Mutating a minibinder against a PAS domain S-box protein

The surface this binder covers takes in the target's N-terminal tail and the helix after it, one face of a later helix, and a loop running into a strand. The target is a PAS domain S-box protein from Bacteroidota, and the 82-residue binder meets it with its first and third helices. All structures and binding outcomes here come from computation, and none has been measured.

Target sequence: MIDLRESQRVKALLENSPENFEQIIEETSLAICVTNQHGNYSAVNENYLRLYGYERDEMIGASFLIVVPEDDQDRLQDLHDIFMKLKDEIMRNWEVKNKDGHTFTISADAGFSPDIMGQPHKVTFIWPDDESDQRRMRER

Starting binder sequence: DLEAYQRVADEYLDFADEHLALVKDVLPEEEVEEVEELIQYFRDNPFEDEEDIEEFAEGIRYFKEVLLEANERIAELEAEAQ

Predicted complex (target, then binder):
Amino acid sequence: MIDLRESQRVKALLENSPENFEQIIEETSLAICVTNQHGNYSAVNENYLRLYGYERDEMIGASFLIVVPEDDQDRLQDLHDIFMKLKDEIMRNWEVKNKDGHTFTISADAGFSPDIMGQPHKVTFIWPDDESDQRRMRER
Amino acid sequence: DLEAYQRVADEYLDFADEHLALVKDVLPEEEVEEVEELIQYFRDNPFEDEEDIEEFAEGIRYFKEVLLEANERIAELEAEAQ
């Protein structure tokens, strides 16, 4: 069952102090990414890096589509673009892939931030569905 | 564009039904009925324009509030059971 309490807590902190977003996104058990209006990573937390197996410099500036299976990429780009207009995310389980091409499922929530780095961003909050993936995300 | 959003919205309605079923015992009956009616409304009324998508986005916000209420209530009950 999805539990929105932690993502709601982080959303409130980001709304209140967007200039502190880098610290705020690290102080949580969630994996978090921050994408600009085009879907390119402006920030990710350590949990997100461990979950997907990328280094930070490999992700920043890249499209979020690098973690999306190829067959879904056009559809997920369209959904990101719709989110930037409507500012609400359709919550559901998504199939994603890590750097090695291993696919797994996540649950996600999202929030809109008008003022991270002075610009609009989507903030995505992620729970891996499988316990083994959750454990891998939190180790180290 | 509209068609792609409709397909994902239909999947979300299934997600909403599943999650409501998991938590309805901790929510007021009237609120459960209201959410069930809202889910059925969107199933019966496929999107025709962008205004319909905006109405659906408001429904998503409302459902998230209901889920959050249930999350908090379940946490209270678990604490009381210890």
């Amino acid at each position: 069952m999805i539990d929105l309490r932690e993502s709601q807590r982080v959303k409130a902190l980001l709304e209140n102090s967007p200039e502190n977003f880098e610290q705020i996104i690290e102080e949580t058990s969630l994996a978090i990414c921050v994408t600009n209006q085009h879907g390119n990573y402006s920030a990710v937390n350590e949990n997100y890096l461990r979950l997907y197996g990328y280094e930070r410099d490999e992700m920043i500036g890249a499209s979020f589509l690098i973690v999306v299976p190829e067959d879904d990429q056009d559809r997920l780009q369209d959904l990101h673009d719709i989110f930037m207009k409507l500012k609400d995310e359709i919550m559901r389980n998504w199939e994603v892939k890590n750097k090695d091409g291993h696919t797994f499922t996540i649950s996600a929530d999202a929030g809109f931030s008008p003022d991270i780095m002075g610009q609009p961003h989507k903030v995505t909050f992620i729970w891996p569905d499988d316990e083994s993936d959750q454990r891998r995300m939190r180790e180290r | 564009d509209l068609e792609a959003y409709q397909r994902v919205a239909d999947e979300y309605l299934d997600f909403a039904d599943e999650h409501l079923a998991l938590v309805k015992d901790v929510l007021p009956e009237e609120e459960v009925e209201e959410v069930e009616e809202l889910i059925q409304y969107f199933r019966d009324n496929p999107f025709e324009d962008e205004e319909d998508i905006e109405e659906f986005a408001e429904g998503i916000r409302y459902f998230k509030e209901v889920l959050l209420e249930a999350n908090e209530r379940i946490a209270e009950l678990e604490a009381e059971a210890q």

Each step is compared with the baseline, the best design up to that point. Mutations are always in the binder, and a three-letter residue is the target's unless marked as the binder's.

Is changing tyrosine 5 to arginine and leucine 68 to tyrosine likely to make the binder stickier? No, likely far less sticky, so the baseline stands. In the first helix, tyrosine 5 lies against the target's Leu79, Ile82 and Ile90. Arginine keeps only Ile82 and brings its positive charge near Lys85. In the third helix, the new tyrosine retains Leu4 and Arg5 and adds Gln8. Lost hydrophobic contact and charge repulsion are plausible causes, though either mutation could contribute.

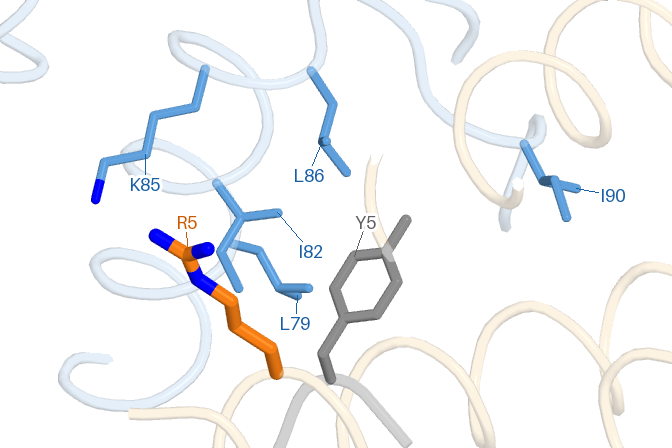
Tyrosine 5 to arginine near Leu79, Ile82, Lys85 and Ile90, with the old side chain gray, the new one orange and target residues blue. Each close-up shows one of several predicted models, with close polar atoms joined by dashes; a bond that most other predictions lack is treated as absent in the text.

Should tyrosine 12 to histidine be a priority when choosing binders to make? Yes, predicted binding rises, and this becomes the baseline. Both rings rest against the target's Ile90 and Met91, but histidine also hydrogen bonds to the Met91 backbone. That added bond probably explains the gain.

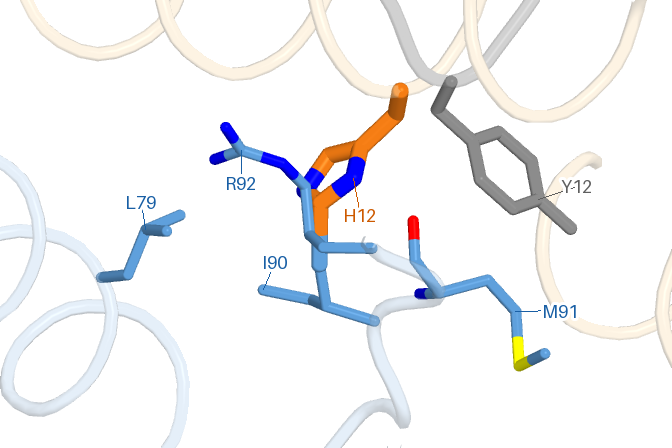
Tyrosine 12 to histidine beside the target's Ile90 and Met91.

Does it help or harm to change histidine 12 to asparagine, phenylalanine 15 to alanine and arginine 61 to histidine? It helps predicted binding, and all three carry forward. Asparagine bonds to the target backbone at Ile90 instead of Met91. Alanine gives up phenylalanine's contacts with Ile2 and Met91, keeps Arg92 and meets Ile90, while the binder's His19 now bonds to the Met91 backbone. Position 61 loses its salt bridge to Asp88. Smaller side chains may let the first helix settle against the target backbone, but no single mutation can be credited.

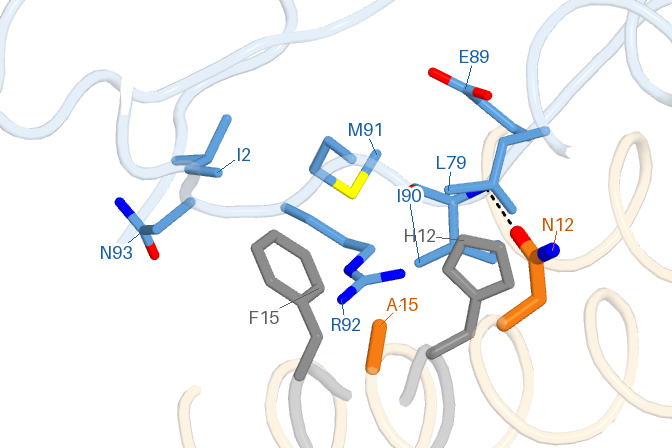
Phenylalanine 15 to alanine and histidine 12 to asparagine along the target's Glu89, Ile90, Met91 and Arg92.

Does the binder bind better with asparagine 71 to glutamine? No, the prediction is about the same, and asparagine stays. Late in the third helix, asparagine touches the target's Asp3 and Arg5 and bonds to the Leu4 backbone. The longer glutamine keeps that bond, adds one to Ile2 and lies against Met1 and Leu4. Contacts elsewhere with those last three residues disappear, perhaps cancelling the benefit.

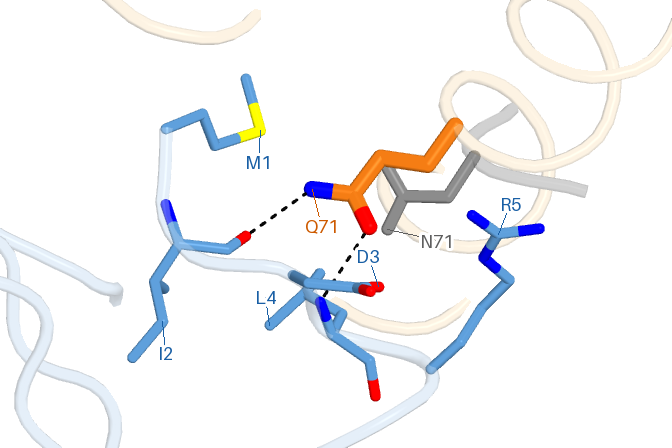
Asparagine 71 to glutamine beside the target's Met1 through Arg5.

Would histidine 19 to tryptophan, isoleucine 53 to methionine and glutamate 72 to glutamine be worth keeping together? Not especially; computed binding barely changes, and they are set aside. Tryptophan preserves the bond to the target's Met91 backbone and shifts its ring contacts from Ile2 and Met91 to Met1 and Ile2. Methionine reaches Leu86, which isoleucine only grazes, but glutamine largely lets go of Arg5. Gains and losses may balance.

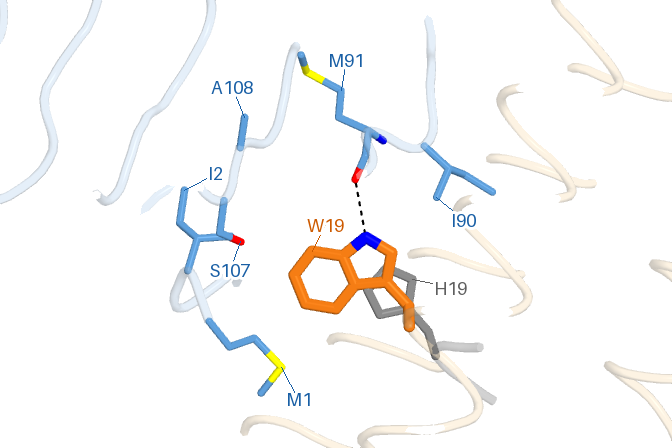
Histidine 19 to tryptophan near the target's Met1, Ile2 and Met91.

Will histidine 19 to valine let the binder engage the target more strongly? No, less strongly in the model, so histidine remains. Valine only brushes the target's Ile2 and has no side-chain group that can bond to the Met91 backbone. Since histidine and tryptophan both make that bond, the position appears to want reach and a hydrogen-bonding group.

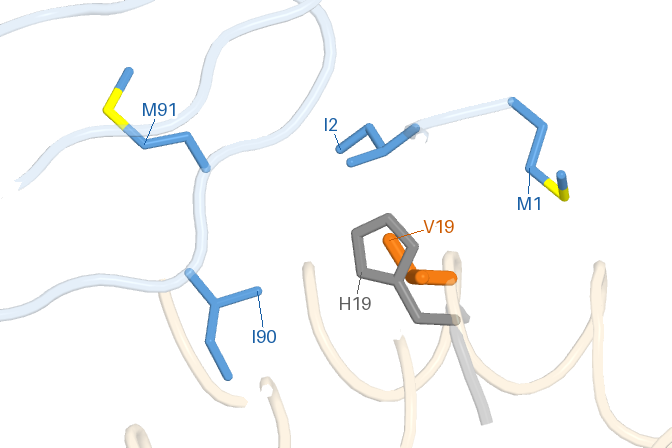
Histidine 19 to valine near the target's Ile2 and Met91.

Are phenylalanine 47 to leucine and isoleucine 60 to leucine likely to make the binder stickier? Yes, likely stickier, and both join the baseline. Position 47 sits in a binder loop with no lasting hold on the target either way. In the third helix, leucine 60 keeps the target's Asp88 and Ile90 but drops Glu89, while the binder's Lys64 gains Leu4. Several first-helix contacts vanish, so the contacts do not clearly explain the gain or show which mutation supplies it.

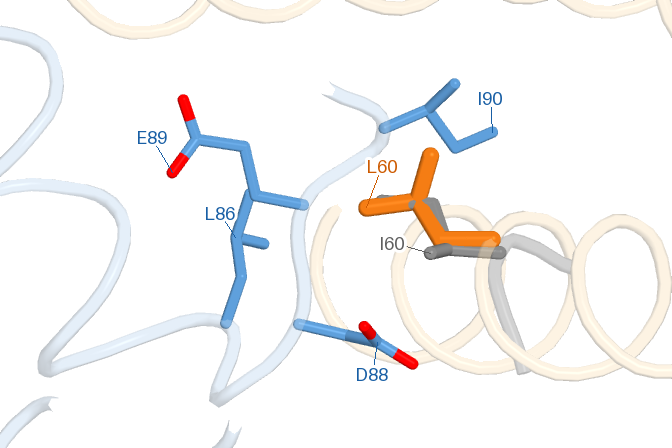
Isoleucine 60 to leucine beside the target's Leu86, Asp88, Glu89 and Ile90.

Does glutamate 80 to alanine deserve priority? Not particularly; predicted binding is essentially unchanged, and glutamate stays. Near the end of the third helix, neither side chain makes lasting contact with the target.

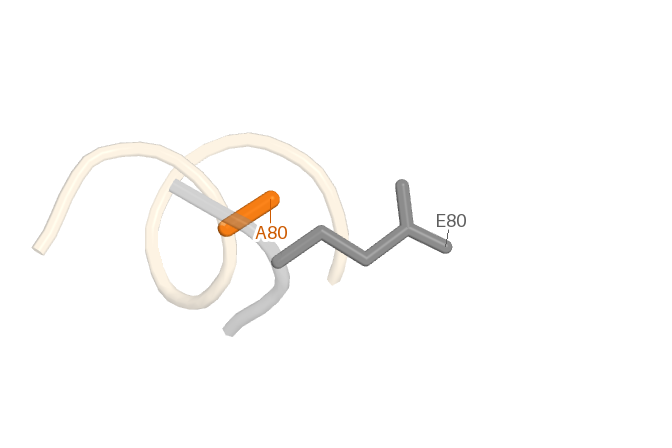
Glutamate 80 to alanine, with no target residue close enough to draw.

Do arginine 7 to histidine and glutamate 18 to aspartate help or harm? Neither, really, by the prediction, so the baseline holds. The shorter side chains lose first-helix salt bridges to the target's Asp78 and Arg92, respectively, although the binder's Glu11 picks up Arg92. That substitution may compensate, or the bridges may be worth little, as is common for charges exposed to water.

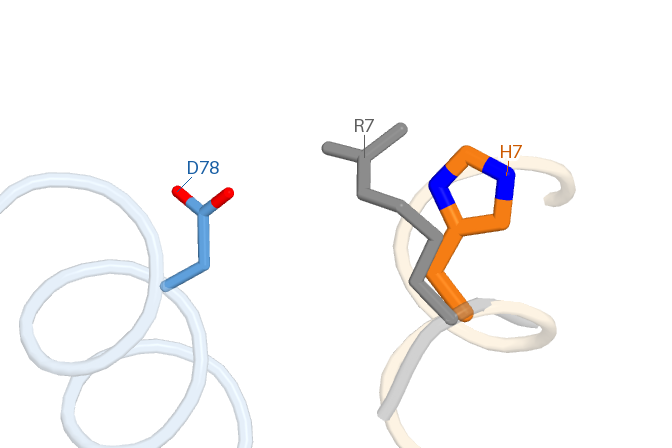
Arginine 7 to histidine opposite the target's Asp78.

Does the binder bind better with leucine 60 to methionine? No, about the same in the model, and leucine is retained. Flexible methionine keeps the target's Asp88 and Ile90 and adds Leu86 and Glu89. Either long hydrophobic side chain seems adequate, and touching more residues brings no evident benefit.

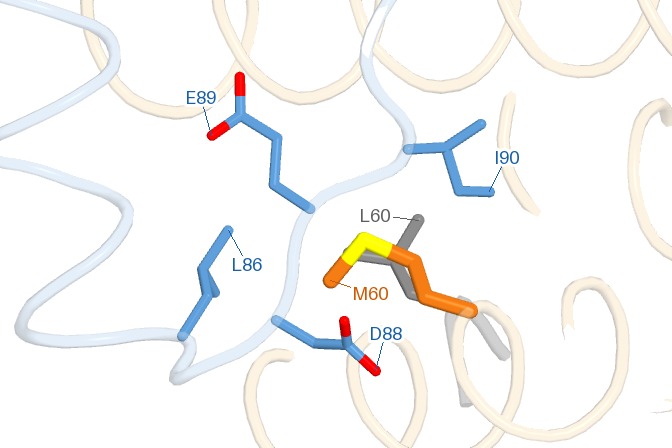
Leucine 60 to methionine near the target's Leu86, Asp88, Glu89 and Ile90.

If valine 23 to isoleucine were adopted, would it be worth keeping? Not especially; expected binding hardly moves, so valine stays. Both of these first-helix side chains rest on the target's Met1, and the extra carbon finds no new partner.

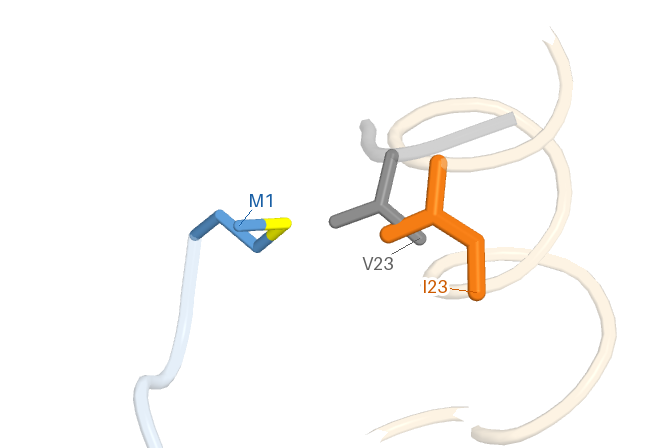
Valine 23 to isoleucine beside the target's Met1.

Will leucine 22 to glutamate and lysine 64 to glutamate let the binder engage more strongly? No, about as strongly in the prediction, and neither is kept. Position 22 loosens its contact with the target's Met1. Lysine 64 forms salt bridges with Asp88 and Asp109 and bonds to the backbone of Glu89 and Ala110, but sits near the like-charged Lys11. Glutamate reverses this, pairing with Lys11 while facing both aspartates. The mixed charges may accommodate either sign, though so many lost contacts leave the tie partly unexplained.

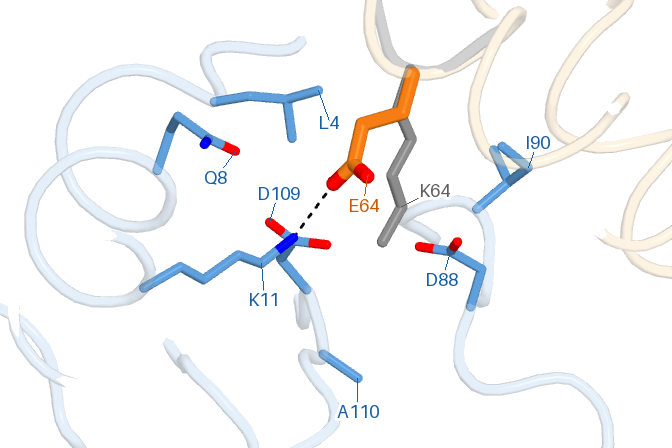
Lysine 64 to glutamate among the target's Lys11, Asp88 and Asp109.

Are valine 23 to threonine, leucine 60 to valine and lysine 64 to threonine likely to make the binder stickier? No, likely much less sticky, and all are dropped. Threonine 23 leaves the target's Met1, while valine 60 still meets Asp88 and Ile90 and adds Glu89. Threonine 64 only skims its neighbors and, unlike lysine or glutamate, forms no salt bridge. That may matter, but the three effects cannot be separated.

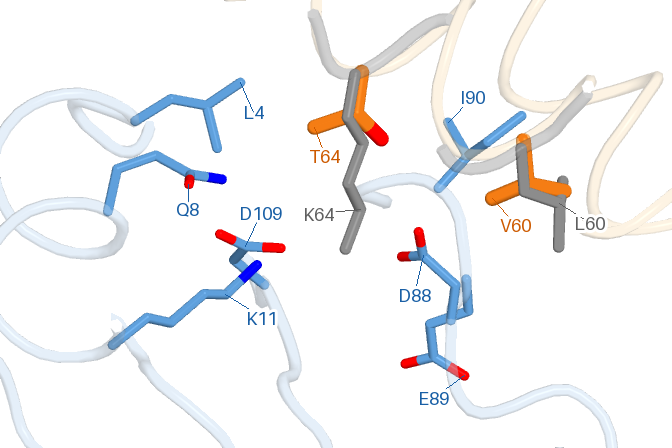
Lysine 64 to threonine and leucine 60 to valine near the target's Lys11, Asp88, Ile90 and Asp109.

Should asparagine 12 to lysine be prioritized? No, predicted binding falls, and asparagine stays. Lysine keeps the bond to the target's Ile90 backbone and adds a salt bridge to Glu89, while the binder's Arg7 loses Asp78. These contacts do not readily explain the decline. Confining a long, charged side chain may cost more than the new bridge repays.

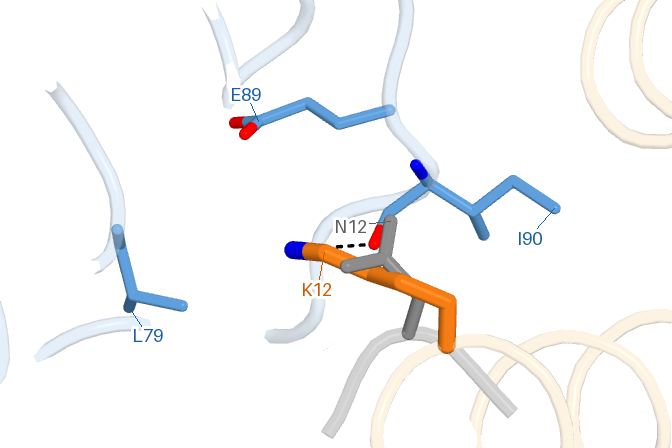
Asparagine 12 to lysine beside the target's Glu89 and Ile90.

Does asparagine 71 to histidine help or harm? It helps computed binding and enters the baseline. Histidine keeps the target's Asp3 and the Leu4 backbone bond, gives up Arg5 and the Ile2 bond, and lays its ring against Leu4. Elsewhere, the binder's Glu11 regains Arg92 and its His19 rests on Met91. Glutamine also meets Leu4 without a gain, so the rigid ring's fit or the wider adjustment may be responsible.

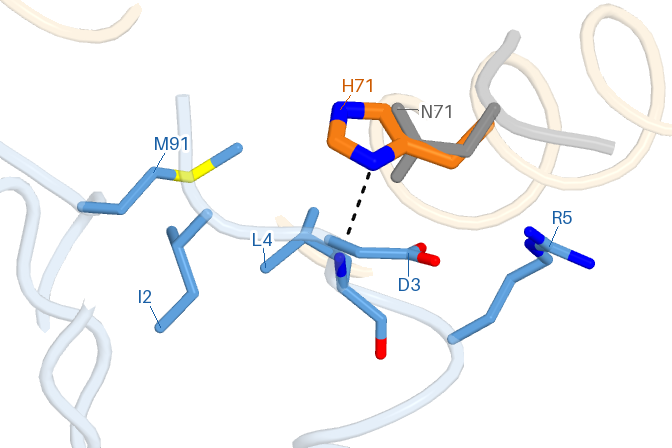
Asparagine 71 to histidine beside the target's Ile2, Asp3, Leu4 and Arg5.

Does the binder bind better with leucine 60 to asparagine and leucine 68 to valine? No, it is predicted to bind far worse, so both leucines remain. Polar asparagine retains only the target's Ile90, losing Leu86 and Asp88. Valine keeps Leu4 and Gln8 but no longer reaches Arg5. Thinner hydrophobic contact along the third helix is a likely cause, with each mutation's share unknown.

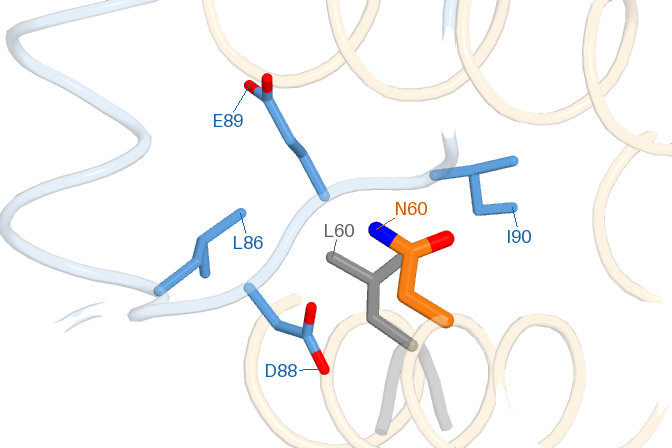
Leucine 60 to asparagine near the target's Leu86, Asp88 and Ile90.

Would leucine 67 to threonine be worth keeping? No, modelled binding declines, and the baseline is unchanged. In the third helix, leucine lies against the target's Met91, whereas the smaller, polar threonine only grazes Leu4. The binder's His19 also loses its Met91 backbone bond, suggesting that leucine helps hold this region together.

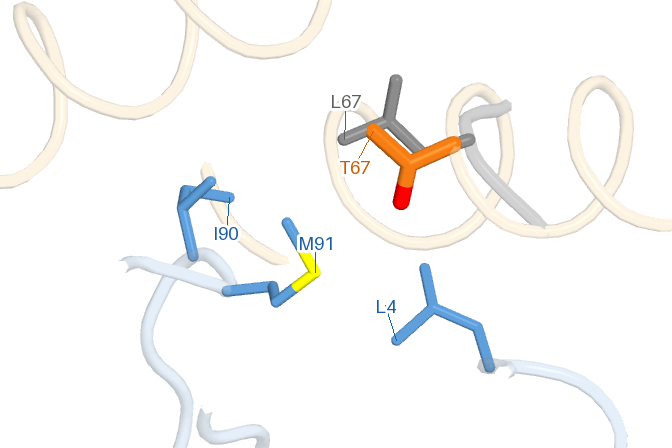
Leucine 67 to threonine near the target's Leu4, Ile90 and Met91.

The best design overall has tyrosine 12 to asparagine, phenylalanine 15 to alanine, phenylalanine 47 to leucine, isoleucine 60 to leucine, arginine 61 to histidine and asparagine 71 to histidine. It is predicted to bind far better than the start, and its modelled interface is confident.

Final binder sequence: DLEAYQRVADENLDAADEHLALVKDVLPEEEVEEVEELIQYFRDNPLEDEEDIEEFAEGLHYFKEVLLEAHERIAELEAEAQ

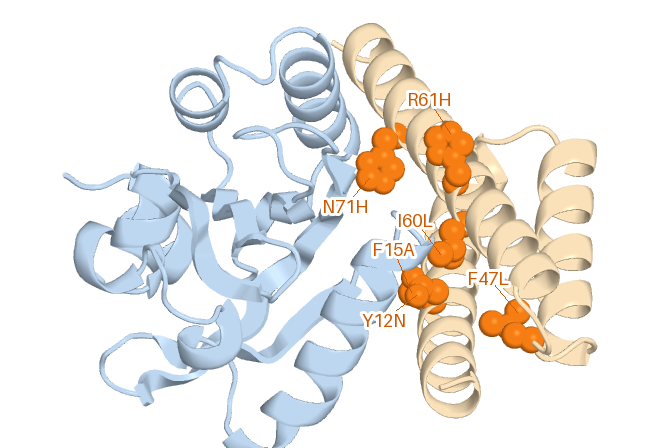
The whole final complex, with the target pale blue, the binder pale orange and side chains that differ from the start as orange spheres.

The predictions favor a binder that hydrogen bonds to the target's backbone and covers the hydrophobic side chains nearby. A compact polar residue at binder position 12 and histidine at 19 bond to Ile90 and Met91, with a small alanine at 15 between them. Histidine at 71 bonds to Leu4. Leucine at 67 covers Met91, and leucine or methionine at 60 covers Leu86 and Ile90. Tyrosine 5 against Ile82, leucine 68 against Leu4 and a long, charged residue at 64 also look worth preserving, though that evidence comes from combined mutations.

The predictions disfavor lysine at 12, valine at 19 and threonine at 67. Less certainly, they warn against a positive charge at 5 near the target's Lys85 and against shortening the side chains at 60, 64 and 68. Extra contacts or salt bridges alone do not reliably improve predicted binding to this surface.